# Side-chain changes in a minibinder against a Micrococcales DNA alkylation repair protein

Our target is a DNA alkylation repair protein from Micrococcales.

Target sequence: MREACDLVDEALQYESSWRRAEEHRAMFGEGTAYYGASVGAIRATLRDTLRRFPDLTHDEITALSSLLWEVDVYERRLAAVILLQSHLDVLVVTDLTRLEGFLRSSGVDELGLALARDVIRPLLHSLADRDRSRADTVIARWTESEDLLLRRAAQTAAYDS

Starting minibinder: MSSIAGMSAAEVVEEMRGLVAELGDDPEVVLRLLSALGETSPTLKAVAKAVLDGEGDRYSASELRSAHFEFKPVYFKFALEERARRR

In silico complex, binder last:
């Protein structure tokens, strides 16, 4: 998955724009670095990369998301969110531990909100019985966290089914 | 890749100067960036320095685009390292 991550990162750097980076920084804050690649460029780059790496397993998808998130750049982290959103069907309740780690390190509210809205909430809706009960326990713990990003993510993920 | 290939000389100069301005106004930081560019290629350093000095018109559009292509990965590695150093 490192090769796929490097392909995404390289393409995002080429799609970078200092003006869009300034706009994103003004809008979302100083909590991450910014390339300034557009959301359209992120989606296109992921699509092109995934065509070269077909039929990825759960472990490969989640590893790629972690590799993208590891570097403190807004567009890399948003790429991880979009990747997970497009593969919701492979995600399981135990992936909430990984997603908690992403939330704690997100640096800006927008990334945490995107992760909660586009990945965590749909994951919760896909779970039933014991798995849903386990997920609800995790979300309840986030609500009581001293971490503001976890609390806001819990509110977003639980808000309005 | 393809977006750099379509840039005019003026667009390349504006992008390179804008990216360097994102590092702040400390001239020592800019000198360290130029050193990092020189470790990749003395030609890359020379073009970048000329652009920053307002002398980018000494180079053709093709030369500027080629330098810009090499500039971006070196710049982002440097900028992320500088961000980490500042905590």
């Amino acid at each position: 998955m490192r090769e796929a991550c490097d392909l995404v990162d390289e393409a995002l750097q080429y799609e970078s724009s200092w003006r869009r980076a300034e706009e994103h920084r003004a809008m979302f804050g100083e909590g991450t670095a910014y390339y300034g690649a557009s959301v359209g460029a992120i989606r296109a780059t992921l699509r092109d990369t995934l065509r070269r790496f077909p039929d990825l397993t759960h472990d490969e998808i989640t590893a790629l998301s972690s590799l993208l998130w590891e570097v403190d750049v807004y567009e890399r982290r948003l790429a991880a969110v979009i990747l997970l959103q497009s593969h919701l069907d492979v995600l399981v309740v135990t992936d909430l531990t990984r997603l908690e780690g992403f939330l704690r390190s997100s640096g800006v509210d927008e990334l945490g909100l995107a992760l909660a809205r586009d990945v965590i909430r749909p994951l919760l809706h896909s779970l039933a019985d014991r798995d849903r009960s386990r997920a609800d326990t995790v979300i309840a713990r986030w609500t009581e966290s001293e971490d503001l990003l976890l609390r806001r993510a819990a509110q977003t993920a639980a808000y309005d089914s | 890749m393809s977006s750099i290939a379509g840039m005019s000389a003026a667009e390349v100069v504006e992008e390179m100067r804008g990216l360097v301005a994102e590092l702040g106004d400390d001239p020592e930081v800019v000198l360290r960036l130029l050193s990092a560019l020189g470790e990749t290629s003395p030609t890359l350093k020379a073009v970048a320095k000329a652009v920053l000095d307002g002398e980018g018109d000494r180079y053709s559009a093709s030369e500027l685009r080629s330098a810009h292509f090499e500039f971006k990965p070196v710049y982002f590695k440097f900028a992320l390292e500088e961000r980490a150093r500042r905590r």

Every structure we discuss, and every effect on binding, is a computational estimate rather than a measurement.

## F76→Y

We compare each mutant with the template, meaning the best design so far, which for now is the starting sequence. Take F76→Y, in the binder's fifth helix, where the phenylalanine rests against target Q13, S16 and Y35.

When this change is modeled, the complex is strongly destabilized. No reliable bound arrangement emerges, so we can only infer the cause: tyrosine adds just a hydroxyl, which may find neither room nor a partner here.

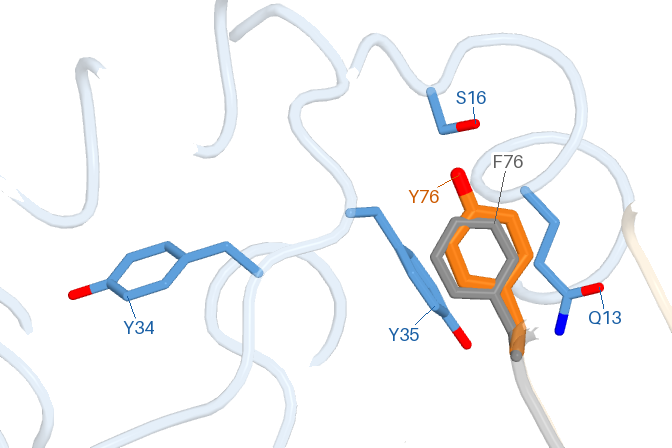
F76→Y overlaid on the template's pose, with the old side chain gray, the new one orange, and target Q13, S16, Y34 and Y35 blue. Each close-up shows one of several predicted models, with close polar atoms joined by dashes; the discussion ignores those that don't recur across predictions.

## R83→V

Further along that helix we have R83→V. The arginine hydrogen-bonds to the backbone of target E30 and G31, lies against T32 and A33, and forms a salt bridge with D72.

The predicted binding call is a large loss. The mutant cannot be placed with confidence, presumably because a short, uncharged valine can replace neither the hydrogen bonds nor the charge pairing.

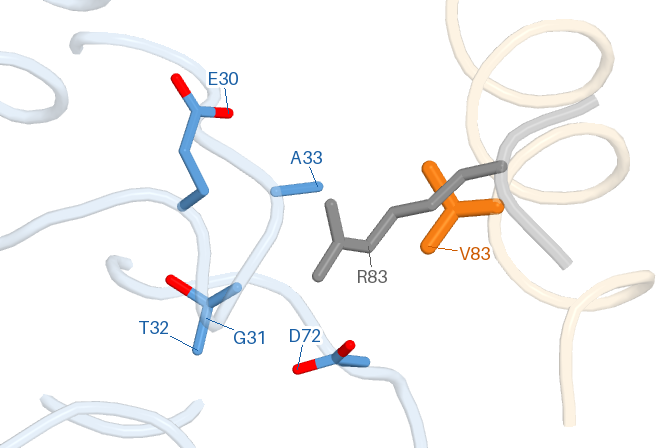
R83→V overlaid on the template's pose, beside target E30, G31, T32, A33 and D72.

## M1→Q, F69→W and R83→P

Now we combine M1→Q, F69→W and R83→P. Binder M1, in the opening loop, and F69, in helix 5, both touch target Y14, while R83 holds the target loops we just saw.

This mutant should bind less tightly than the template. Its position on the target is uncertain. Proline is a natural suspect, since it removes the arginine and tends to disrupt helices, but we cannot separate the three changes.

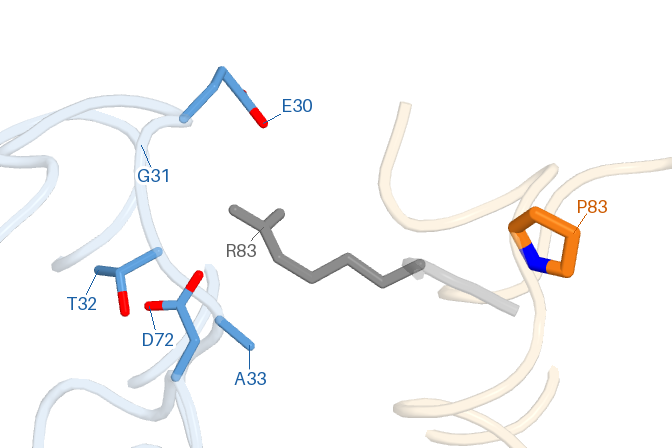
R83→P, with target E30, G31, T32, A33 and D72.

## E15→M

Let's cross to the binder's second helix for E15→M. This glutamate sits against target S17 and W18 and hydrogen-bonds to the W18 backbone.

Set against the template, the mutant's computed binding is far inferior. We get no dependable complex to inspect. Methionine has similar reach but no carboxylate, which suggests that the polar tip matters.

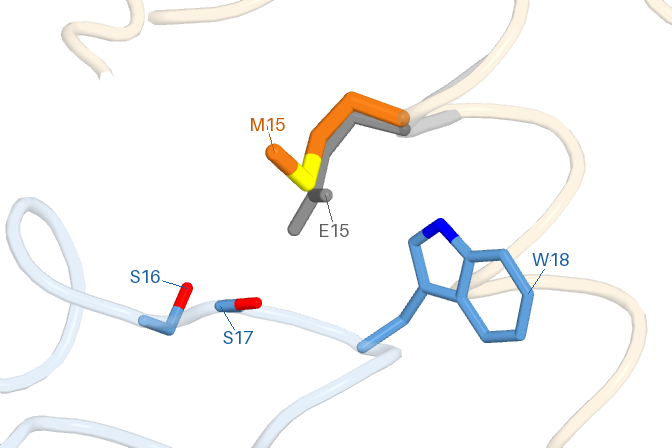
E15→M overlaid on the template's pose, near target S16, S17 and W18.

## G18→S

One turn along is G18→S. The binder's glycine only grazes target W18.

With serine modeled here, the complex is greatly destabilized, and the binder finds no convincing placement. Perhaps the lack of a side chain is what lets helix 2 approach the tryptophan.

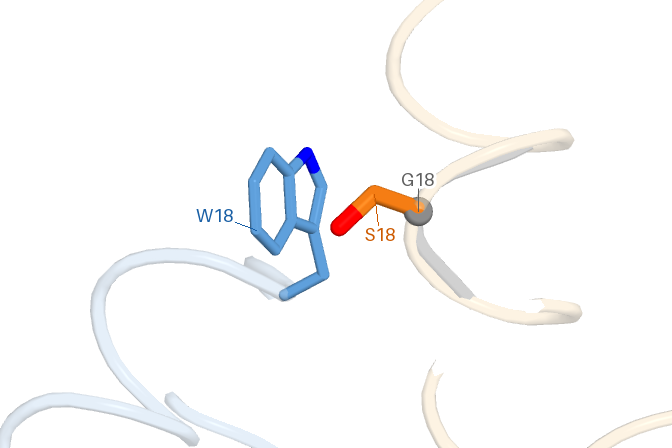
G18→S overlaid on the template's pose, next to target W18.

## E14→D

Also in helix 2, E14→D shortens an acidic side chain by one carbon. The glutamate forms a salt bridge with target R19.

The prediction is a gain in binding, and this mutant becomes the template. Aspartate keeps the salt bridge and adds hydrogen bonding to target W18, through both its backbone and its side chain. The shorter acid seems to fit where it can serve both neighbors.

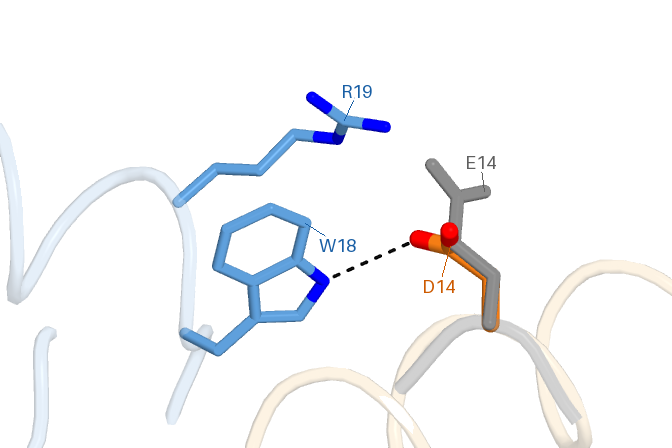
E14→D, with target W18 and R19.

## G18→I

On that new template, G18→I puts a branched hydrocarbon in place of the glycine that brushes target W18.

The mutant is expected to bind far less tightly, and it yields no trustworthy pose. Since a small polar residue and a larger hydrophobic one both fare badly, lack of space is the likeliest explanation.

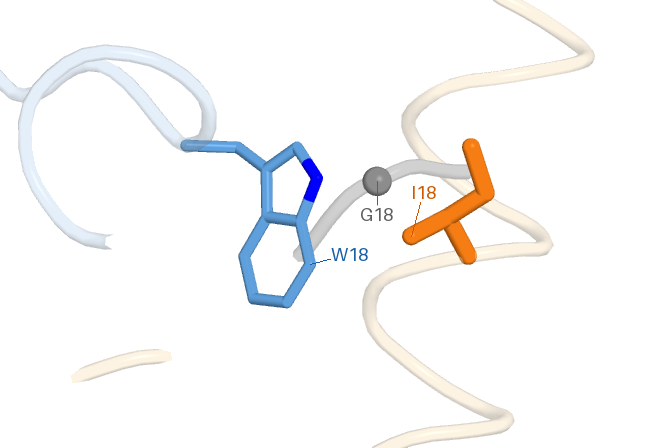
G18→I, beside target W18.

## F69→R

Back in helix 5, F69→R replaces a ring that leans on target Y14.

Compared with the template, predicted binding is superior, so we carry the arginine forward. It too lies against target Y14. Arginine can pair favorably with aromatic rings and tolerates water well, but the contacts themselves do not explain the gain.

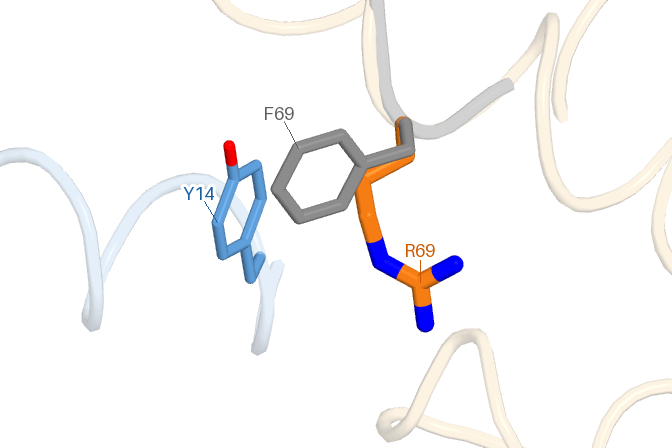
F69→R, beside target Y14.

## E15→F

With E15→F we revisit the binder glutamate that touches target S17 and W18 and bonds to the W18 backbone.

In the model, the complex is severely destabilized. Phenylalanine still touches W18, but gives up S17 and the backbone bond. Elsewhere, binder D14 loses a hydrogen bond to target W18, while binder R87 gains a salt bridge with target D72. As with methionine, hydrophobic bulk appears a poor substitute for the carboxylate.

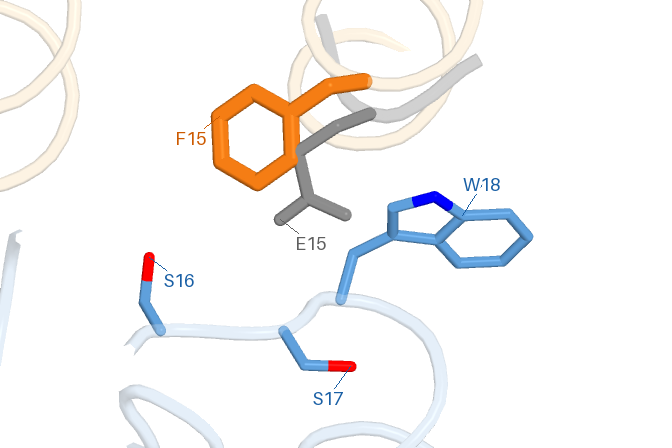
E15→F, with target S16, S17 and W18.

## L19→V, H68→L and R69→F

Here L19→V, H68→L and R69→F come together. Binder L19, in helix 2, contacts target W18. In helix 5, H68 has no lasting contact with the target, and R69 rests on target Y14.

The computed call is a gain, and all three changes enter the template. V19 and F69 keep their predecessors' partners, and binder P73 now meets target Y14 as well. No single change can take the credit. Notice that we have undone the earlier, favorable F69→R, so the phenylalanine may simply be riding along.

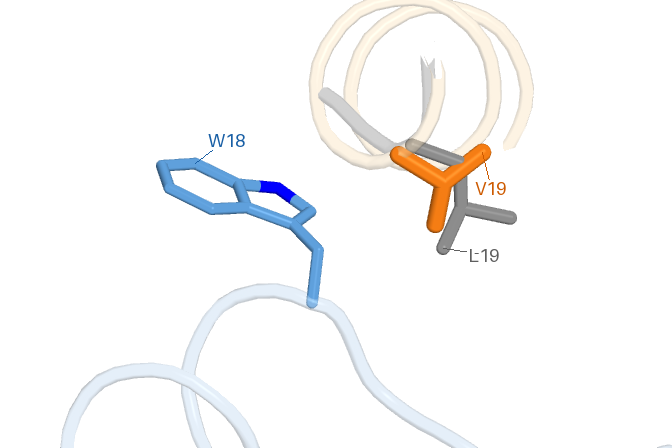
L19→V, beside target W18.

## L33→R

L33→R takes us to the binder's third helix, where the leucine makes no persistent contact with the target.

This mutant should bind more weakly than the template. The arginine does not engage the target either, yet the interface shifts. Binder I4 leaves target Y14, and hydrogen bonding to target W18 passes from binder D14 to the backbone of G18. The effect looks indirect, perhaps because the new charge disturbs how the binder's helices fit together.

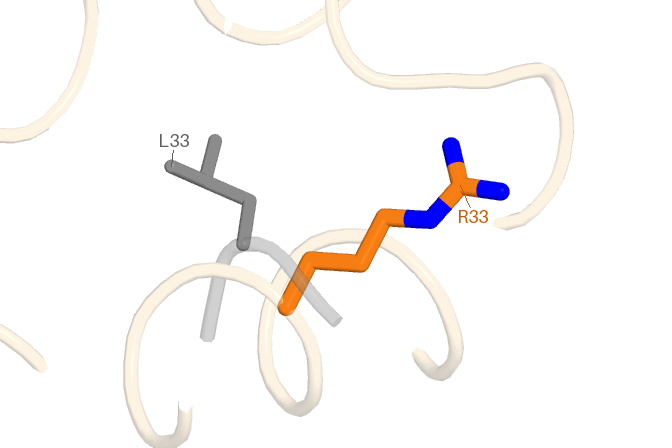
L33→R, with no target residue near enough to draw.

## K72→L

Now consider K72→L in helix 5. The lysine hydrogen-bonds to both the backbone and the side chain of target S16.

Against the template, modeled binding proves far inferior, with no well-defined complex. Leucine's side chain cannot donate hydrogen bonds, so it probably leaves this part of the target loop unanchored.

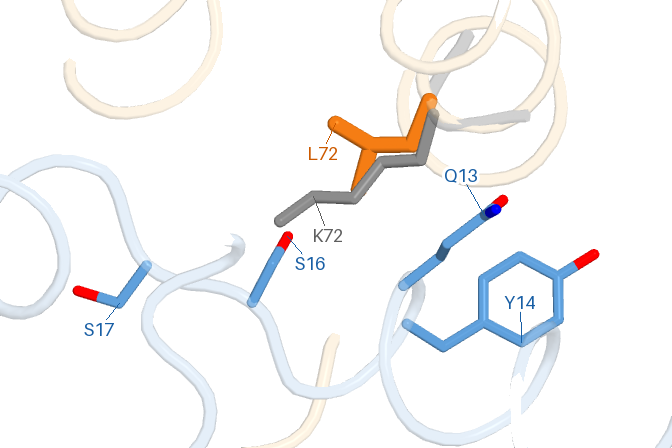
K72→L overlaid on the template's pose, with target Q13, Y14, S16 and S17.

## D14→L

D14→L swaps the binder aspartate that links target W18 and R19 for a nonpolar residue of similar shape.

When we model it, the complex is strongly destabilized. Leucine holds no stable contact with the target, and binder I4 loses target Y14. It appears that charge and hydrogen bonding count for more than shape here.

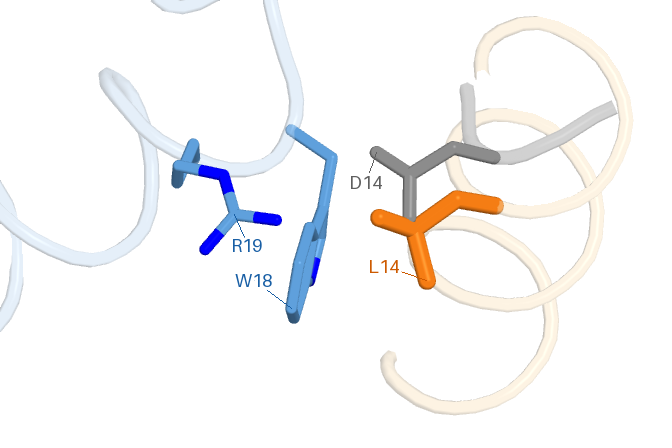
D14→L, with target W18 and R19.

## D14→Y

At the same position, D14→Y puts an aromatic ring where aspartate hydrogen-bonds to target W18 and pairs with R19.

The predicted call is a loss. Tyrosine does lie against target W18, and binder E22 and the backbone of binder G18 pick up hydrogen bonds to that tryptophan. But the aspartate's bonds are gone, and binder I4 parts from target Y14. The new contacts may explain why tyrosine costs less than leucine.

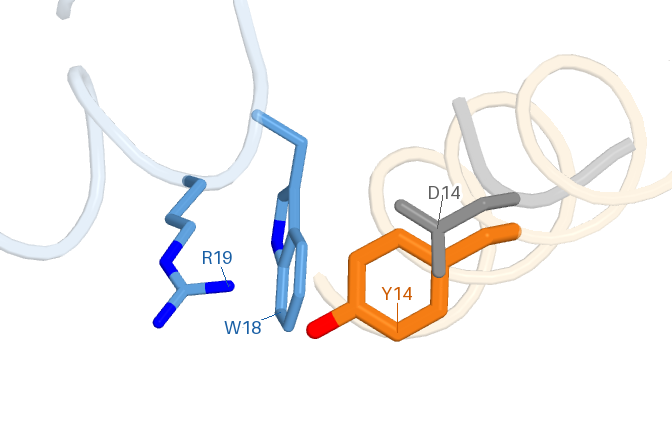
D14→Y, with target W18 and R19.

## E22→A

E22→A trims a helix 2 glutamate with mixed surroundings. It forms a salt bridge with target R25, but also presses against the target's own E22, a like charge.

The mutant should bind more tightly than the template, and it takes over that role. Alanine only just reaches target E22. Relief from repulsion plausibly outweighs the lost salt bridge.

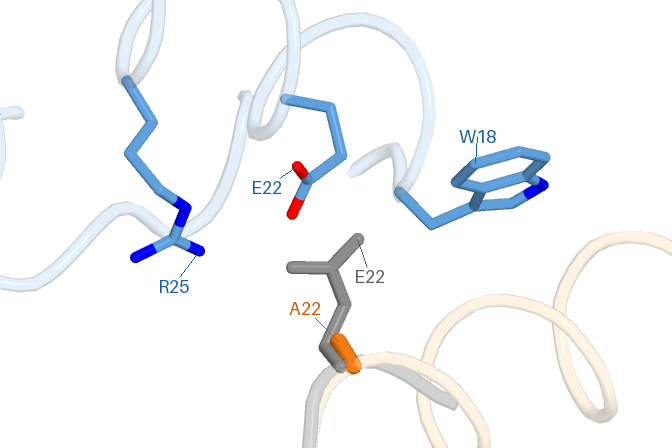
Binder E22→A, with target W18, E22 and R25.

## D14→Q, E15→F and K72→Y

This mutant combines D14→Q, E15→F and K72→Y. Binder D14 bonds to target W18 and R19, and binder E15 engages target S17 and W18. Binder K72 bonds to target S16 and, in this template, also touches target Y14.

Set beside the template, its predicted binding is far inferior, and no credible pose emerges. E15→F is already damaging alone, so we cannot say what the other two changes contribute.

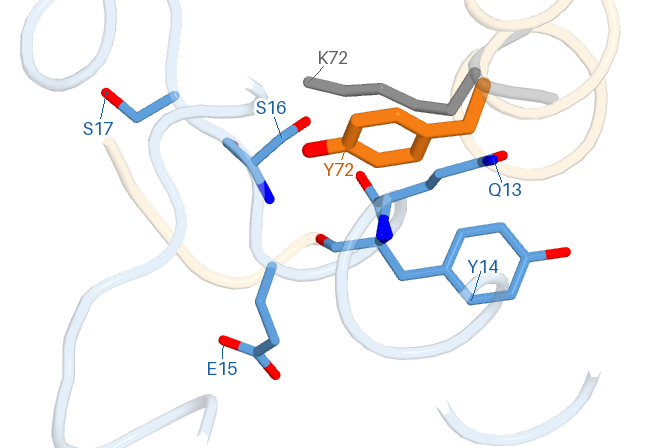
K72→Y overlaid on the template's pose, with target Q13, Y14, E15, S16 and S17.

## What this target wants from a binder

The best design overall carries E14→D, L19→V, E22→A and H68→L, with position 69 back at phenylalanine. It is predicted to bind far better than the start, and its interface is modeled with confidence.

Final sequence: MSSIAGMSAAEVVDEMRGVVAALGDDPEVVLRLLSALGETSPTLKAVAKAVLDGEGDRYSASELRSALFEFKPVYFKFALEERARRR

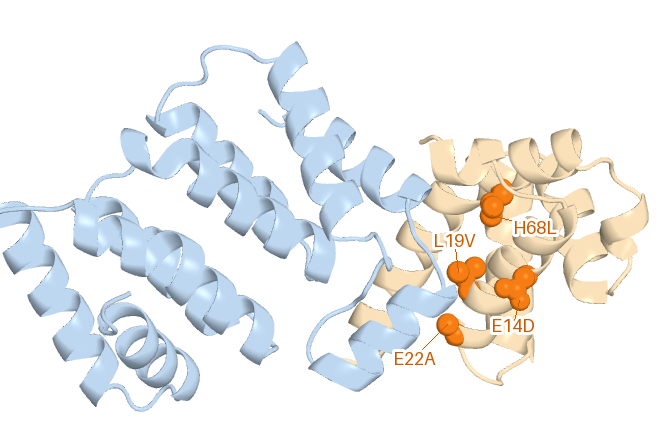
The whole final complex, with the target pale blue, the binder pale orange, and side chains that differ from the start as orange spheres.

So what do the predictions favor? On binder helix 2, they favor aspartate at 14 for target W18 and R19, glutamate at 15 for the W18 backbone, and glycine at 18, apparently to leave room. Valine at 19 is compatible with that tryptophan, though never tested alone. At 22, a small neutral residue is preferred to an acid facing target E22.

On helix 5, they favor lysine at 72 for target S16, phenylalanine at 76 against Q13, S16 and Y35, and arginine at 83 for the E30 backbone and D72. Around these, binder I4, F69 and P73 gather on target Y14, binder L80 meets target V73, and binder R87 pairs with target D72. Position 69 has some latitude, and arginine comes out ahead there in the only direct comparison.

The predictions argue against trading the polar anchors at binder 14, 15, 72 and 83 for hydrophobic residues, adding a side chain at 18, or adding a hydroxyl at 76. They also disfavor arginine at 33, a reminder that a position can matter without touching the target.